# Fitting a minibinder to a mycobacterial NmrA-like protein

How can a small protein grip a surface where alanines and other nonpolar residues lie among charged ones, beside an exposed strand? It must cover the greasy patches while leaving polar groups with partners or water. Here the target is an NmrA-like domain-containing protein from Mycobacterium, and the binder has 63 residues. Every structure and binding effect described is predicted by computation, not measured.

Target sequence: MALSVVGAQVMPDSGYNTAKAAQENLIKNSGRPYSIVRATPFYEFALGLADSATDGDVVRLPPALFRPIAADDVATAVARAAVARPTNAVLEIAGPEAMGMDDFVRLGLAANGDQRRVVTDAQAPYFGAVIDDHTLAPDETATIFATRYSDWIDADSSRRI

Starting binder: MKVTVEDDDDYVKLYYEGSDEPVLIIYKYDNGTLDLELFKGLTEEEIREFFKVALEVIEKFLQ

Each candidate makes swaps in the incumbent, the best binder so far, and is compared with it. Swaps come in pairs, so neither can take sole credit or blame.

## E44Y and Q63H

Problem: The binder's helical Glu44 touches target Ala79, Arg80 and Val83; its terminal Gln63 touches target Gly48. Is predicted binding enhanced by these swaps?

Solution: No, diminished. Tyr44 keeps the same neighbors, while His63 meets target Leu47. Losing a negative charge beside Arg80 may be the cost.

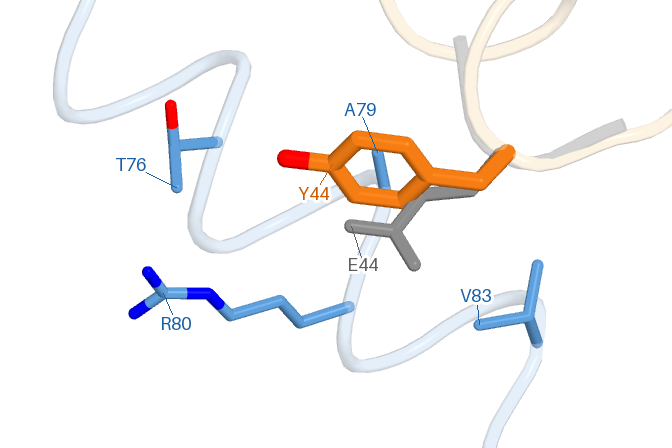
E44Y near target Ala79, Arg80 and Val83, with the old side chain gray, the new one orange and target residues blue. Here and below, any dashes link polar atoms that lie close in one sampled model; the description keeps to bonds found in a majority of the models.

## L36R and I47T

Problem: Binder Leu36, on a strand, pairs backbones with target Leu3 and touches Leu3 and Val5. Helical Ile47 covers target Ala79 and Ala82. What is the expected affinity change?

Solution: A large decrease. No reliable binding arrangement emerges; polar side chains probably suit these nonpolar patches poorly.

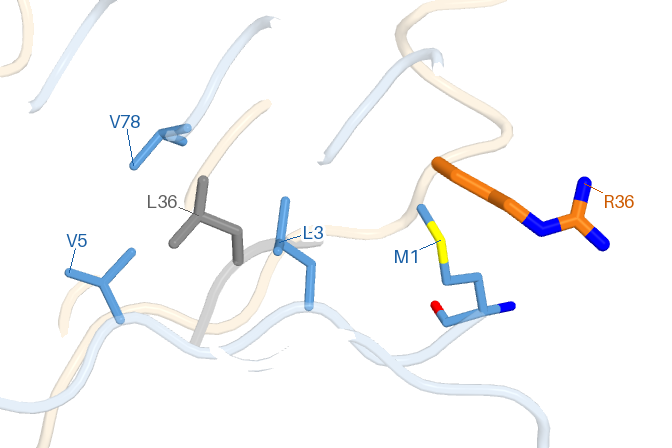
L36R overlaid on the earlier pose, near target Leu3 and Val5.

## E44D and E59D

Problem: Binder Glu44 lies against target Arg80, and helical Glu59 against target Glu44 and Phe45. Is the shortened candidate a stronger predicted binder?

Solution: No, it's far weaker, and its placement is uncertain. Both charges survive, so lost reach or aspartate's poorer fit in helices may be responsible.

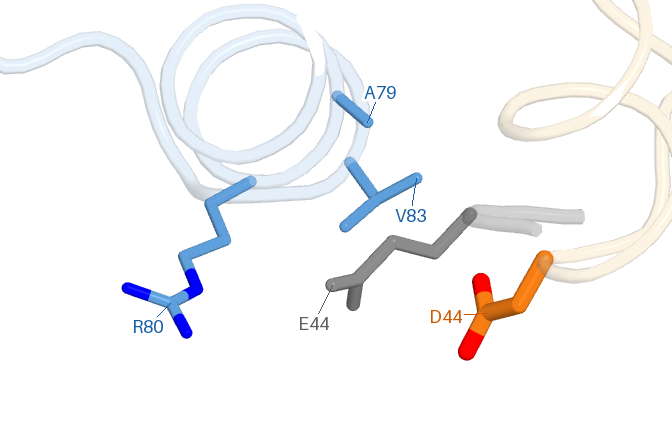
E44D overlaid on the earlier pose, near target Ala79, Arg80 and Val83.

## L36V and R48S

Problem: Binder Leu36 touches the target's strand, while helical Arg48 spans target Ala75, Thr76 and Ala79. Could these swaps tighten the modelled hold?

Solution: No, it is much looser, with no dependable pose. Both side chains shrink, plausibly leaving too little surface covered.

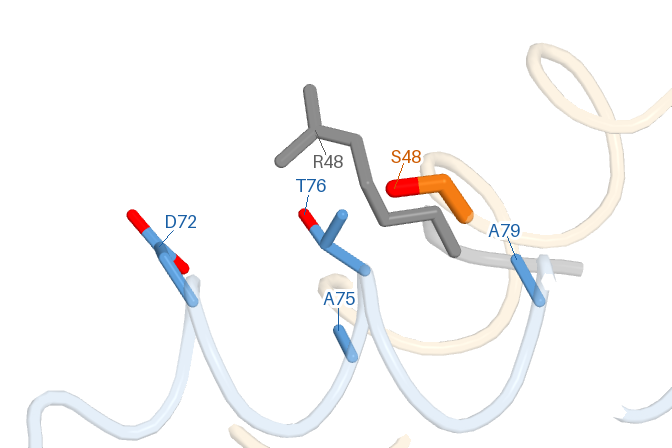
R48S near target Asp72, Ala75, Thr76 and Ala79.

## R48K and K52M

Problem: Beside binder Arg48 and its patch, Lys52 forms a salt bridge with target Asp72 and touches Ala75. With these swaps, does the modelled binder hold on any differently?

Solution: Yes, better, and this candidate becomes the incumbent. Lys48 takes over the salt bridge and hydrogen-bonds to target Thr76, while Met52 covers target Ala71, Asp72 and Ala75. The pair seemingly keeps the charge partnership while adding nonpolar cover.

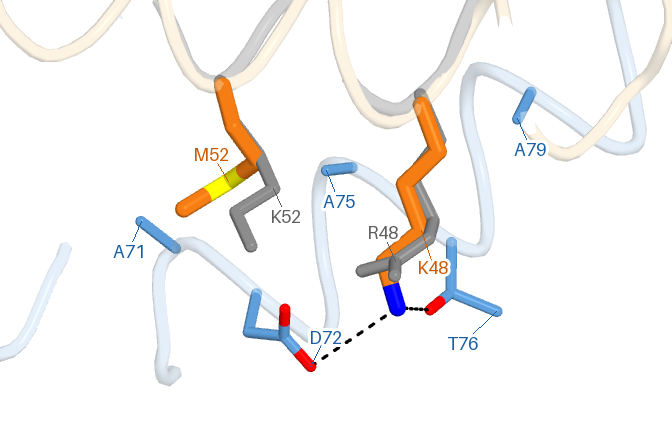
R48K and K52M near target Ala71, Asp72, Ala75 and Thr76.

## T33I and E59I

Problem: In the incumbent, strand residue Thr33 touches target Gln23, and Glu59 touches target Glu44. Would this candidate be expected to outcompete it?

Solution: Yes, plausibly, and both swaps carry forward. The binder shifts: Ile33 still meets Gln23, Ile59 touches target Glu44 and Phe45, and binder Glu44 gains a salt bridge with target Arg80. Removing an acid that faces another acid probably helps.

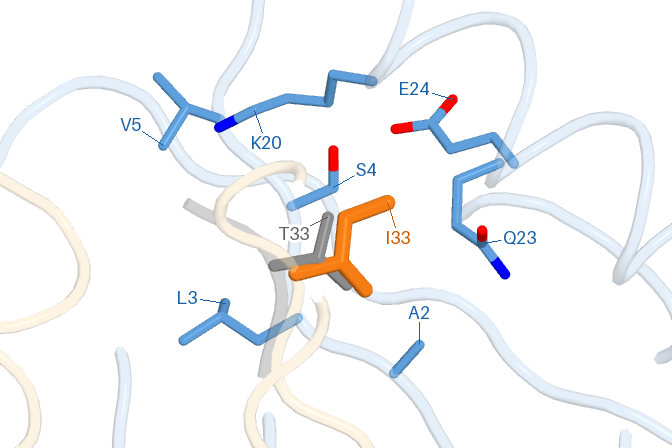
T33I near target Lys20, Gln23 and Glu24.

## Y29H and I33R

Problem: Binder Tyr29 and Ile33, on neighboring strands, both rest on target Gln23. Is predicted binding enhanced?

Solution: No, essentially unaltered, so the incumbent stays. His29 has no lasting contact, but Arg33 hydrogen-bonds to Gln23 and touches target Ser4 and Ile27. Gain and loss may cancel.

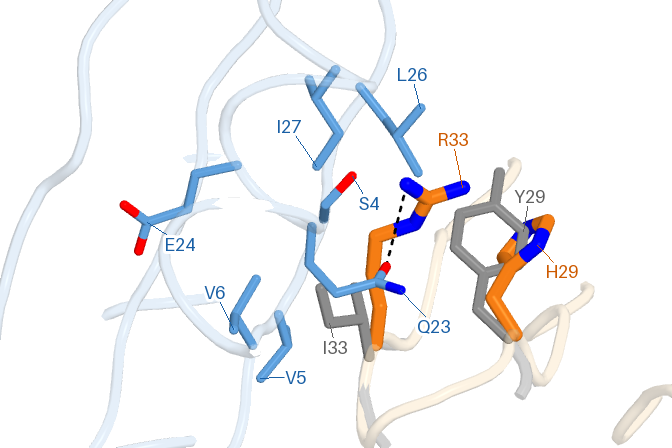
I33R and Y29H near target Ser4, Gln23 and Ile27.

## N31W and I33T

Problem: The binder's loop residue Asn31 touches target Ala19 and Gln23, and Ile33 also meets Gln23. What is the expected affinity change?

Solution: A decrease. Trp31 touches only Ala19, while Thr33 keeps Gln23. Tryptophan may be too bulky here, or threonine may offer too little surface.

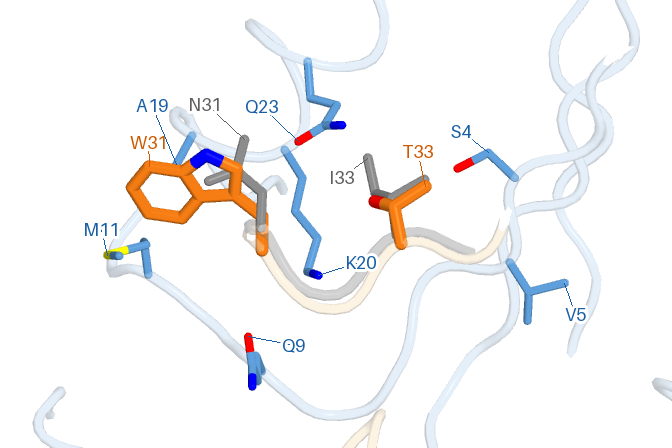
I33T and N31W near target Ala19, Lys20 and Gln23.

## L34F and L38K

Problem: On the binder's strand, Leu34 touches target Leu3 and bonds to its backbone; Leu38 covers target Ala82. Is this candidate a stronger predicted binder?

Solution: No, it's much weaker. The binder moves, Phe34 pairs with target Met1 instead, and Lys38 finds no stable partner. Extra bulk may displace the strand, and alanine offers a charge nothing.

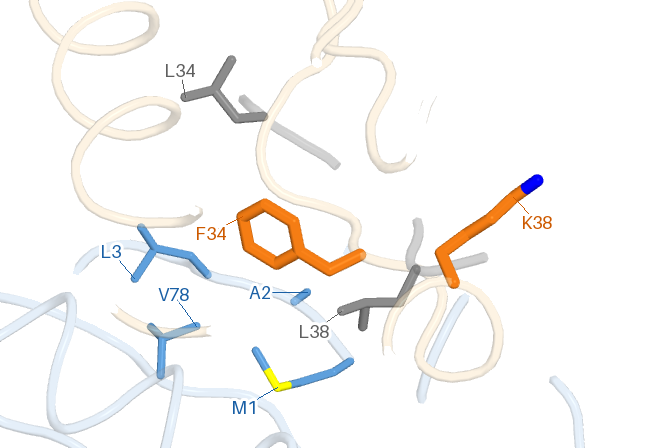
L34F and L38K near target Met1, Leu3 and Val78, with the old binder overlaid on the new pose.

## L34F and L62M

Problem: Binder Leu34 sits on target Leu3, and Leu62, near the helix end, touches target Phe42 and Phe45. Could these swaps tighten the modelled hold?

Solution: No, it is far looser. Phe34 pairs backbones with target Val5 and leaves Leu3, while Met62 keeps only Phe45. Phenylalanine again appears to upset the strand pairing.

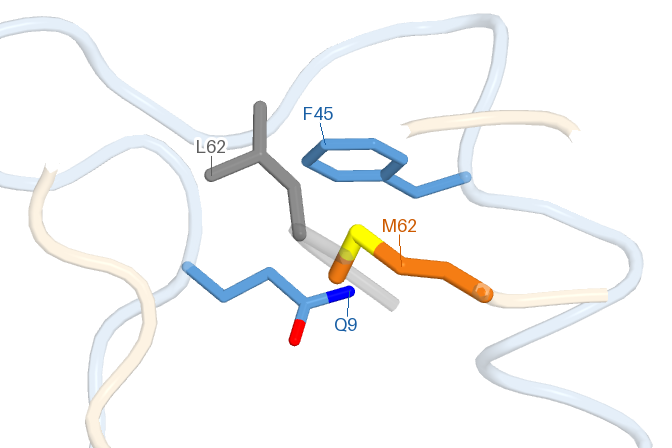
L62M near target Gln9 and Phe45, with the old binder overlaid on the new pose.

## I59L and L62V

Problem: Binder Ile59 touches target Glu44 and Phe45; Leu62 touches target Phe42 and Phe45. Does the modelled hold change?

Solution: Yes, it weakens. Leu59 trades Phe45 for Phe42, and Val62 leaves both rings, though its backbone bonds to target Tyr16. Shape evidently matters even among nonpolar residues.

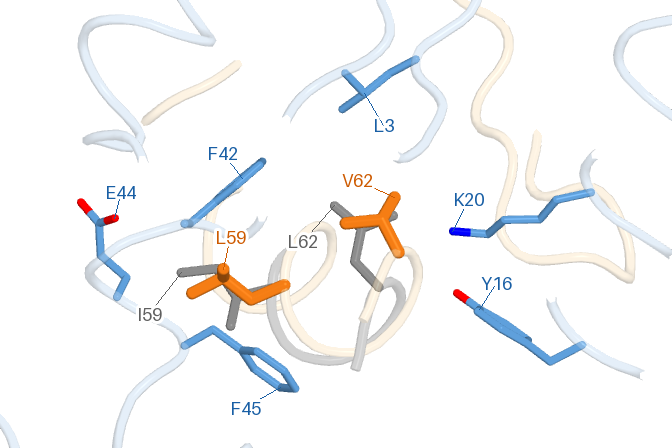
L62V and I59L near target Tyr16, Phe42, Glu44 and Phe45.

## L36E and L38F

Problem: Binder Leu36 now touches target Met1 and pairs with its backbone, while Leu38 covers target Ala82. Would this candidate be expected to outcompete the incumbent?

Solution: No, it would plausibly lose badly. The pose changes; Glu36 still bonds to Met1, but Phe38 has no persistent contact. Putting an acid in nonpolar surroundings and uncovering Ala82 could both hurt.

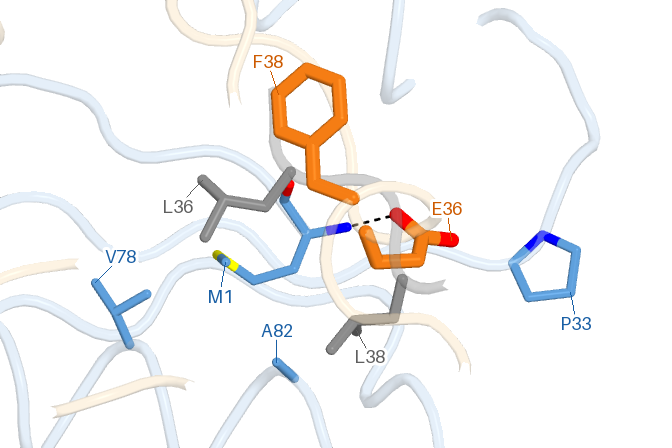
L36E and L38F near target Met1, Val78 and Ala82.

## N31S and F51L

Problem: Binder Asn31 touches target Ala19 and Gln23, and helical Phe51 touches target Leu3, Ala75 and Val78. Is predicted binding enhanced?

Solution: Yes, enhanced, giving a new incumbent. Ser31 keeps both partners, Leu51 gives up Leu3, and binder Lys48 regains packing against target Thr76. Smaller side chains may seat more comfortably, but the contacts hardly explain the gain.

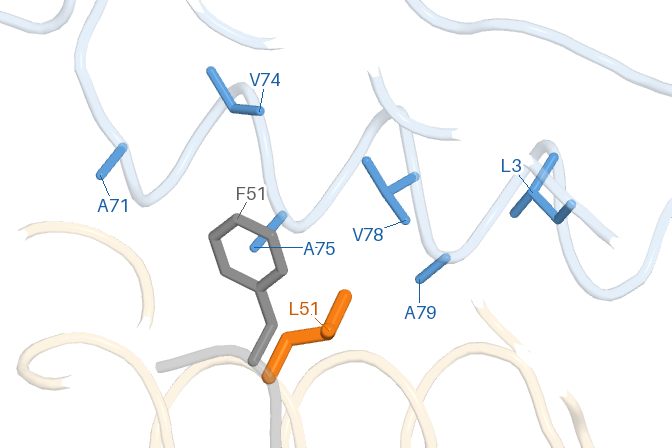
F51L near target Leu3, Ala75 and Val78.

## Y29R and I47K

Problem: Binder Tyr29 leans on target Gln23, and Ile47 covers target Ala79 and Ala82. What is the expected affinity change?

Solution: A steep decrease, with no trustworthy pose. As with threonine earlier, a polar group at position 47 probably suits the alanines poorly.

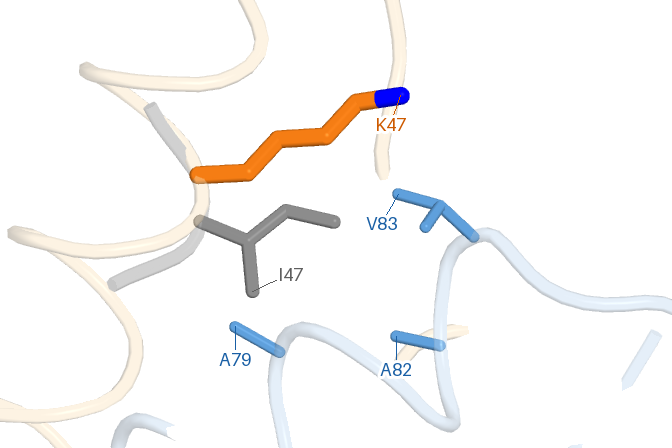
I47K overlaid on the earlier pose, near target Ala79, Ala82 and Val83.

## G32P and L36I

Problem: On the binder's strand, Gly32 only grazes target Lys20, and Leu36 just brushes target Met1 and Val78. Is this candidate a stronger predicted binder?

Solution: No, it's far weaker. Pro32 meets target Tyr16, and Ile36 skims Met1. The contacts explain little, though proline could strain the backbone.

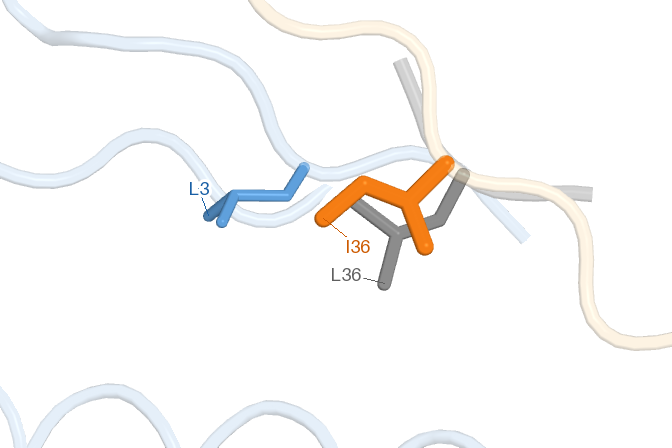
L36I near target Leu3, with the old binder overlaid on the new pose.

## L14V and L36V

Problem: Binder Leu14, on an inner strand, has no regular target contact, and Leu36 lightly touches target Met1 and Val78. Could these swaps tighten the modelled hold?

Solution: No, it loosens greatly. Val14 stays clear of the target and Val36 pairs with Met1, but binder Leu55 loses target Ala71 and Leu62 loses Phe42. The leucines may support the fold that positions the helix.

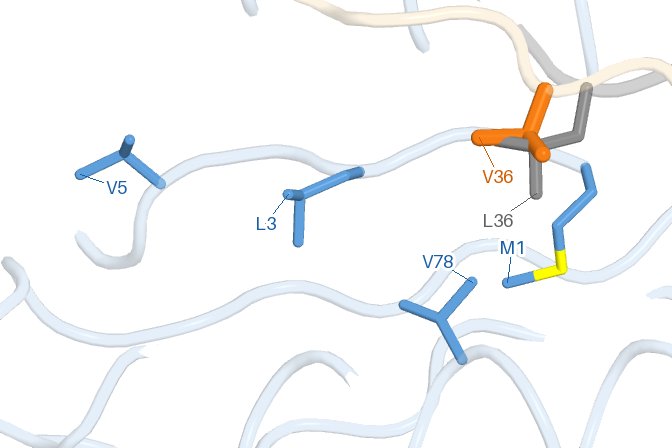
L36V near target Met1, Leu3, Val5 and Val78.

## Y29L and S31G

Problem: Binder Tyr29 touches target Gln23, and Ser31 touches target Ala19 and Gln23. Does the modelled hold change?

Solution: Yes, much of it is lost. Leu29 keeps Gln23, but Gly31 only brushes target Ala19 and Lys20. Glycine removes packing and may loosen the loop.

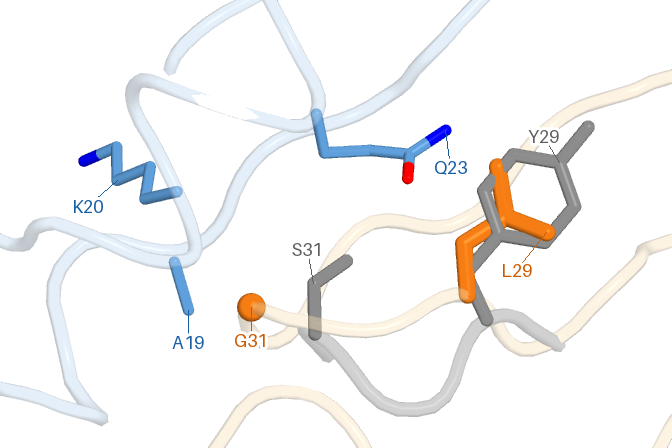
S31G and Y29L near target Ala19, Lys20 and Gln23.

## I47V and L51F

Problem: Binder Ile47 covers target Ala79 and Ala82; Leu51 covers target Ala75 and Val78. Would this candidate be expected to outcompete the incumbent?

Solution: Plausibly not; they look evenly matched, and the incumbent stays. Val47 loses Ala82, while Phe51 adds target Leu3. The changes may offset each other, or both positions may tolerate modest nonpolar variation.

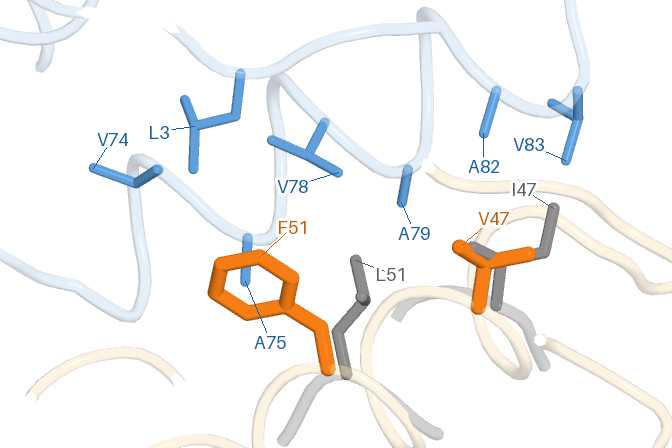
L51F and I47V near target Leu3, Val78, Ala79 and Ala82.

## What the target wants

The best design carries N31S, T33I, R48K, F51L, K52M and E59I. It is predicted to bind far better than the starting binder, with a confidently modelled interface.

Final binder: MKVTVEDDDDYVKLYYEGSDEPVLIIYKYDSGILDLELFKGLTEEEIKEFLMVALEVIIKFLQ

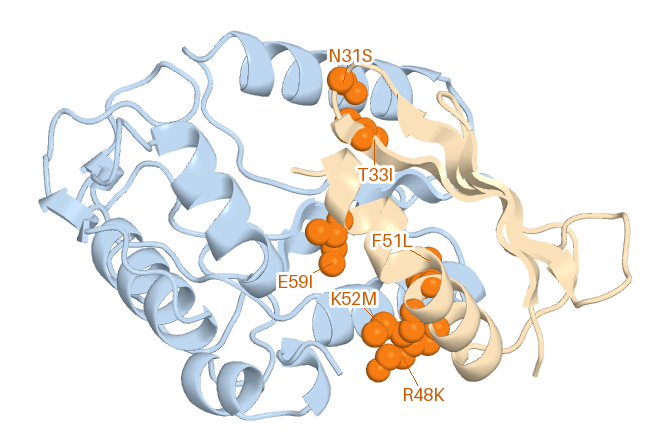
The final complex, with the target pale blue, the binder pale orange and side chains changed from the start as orange spheres.

The predictions favor a binder helix with a nonpolar face: Ile47, Leu51 and Leu55 over the target's alanines and Val78, Met52 beside target Asp72, and Ile59 and Leu62 against its phenylalanines. Binder Leu38 helps cover Ala82. Long, complementary charges flank this face, with binder Glu44 meeting target Arg80 and Lys48 meeting Asp72. Around target Gln23, the favored binder residues are Tyr29, a small Ser31 and Ile33, though arginine at 33 is tolerated alongside His29.

The predictions also favor keeping binder Leu36, since every candidate replacing it fares far worse. They argue against phenylalanine at 34, polar residues at 47, shortened acids at 44 and 59, and tryptophan or glycine at 31, although each warning rests on paired swaps.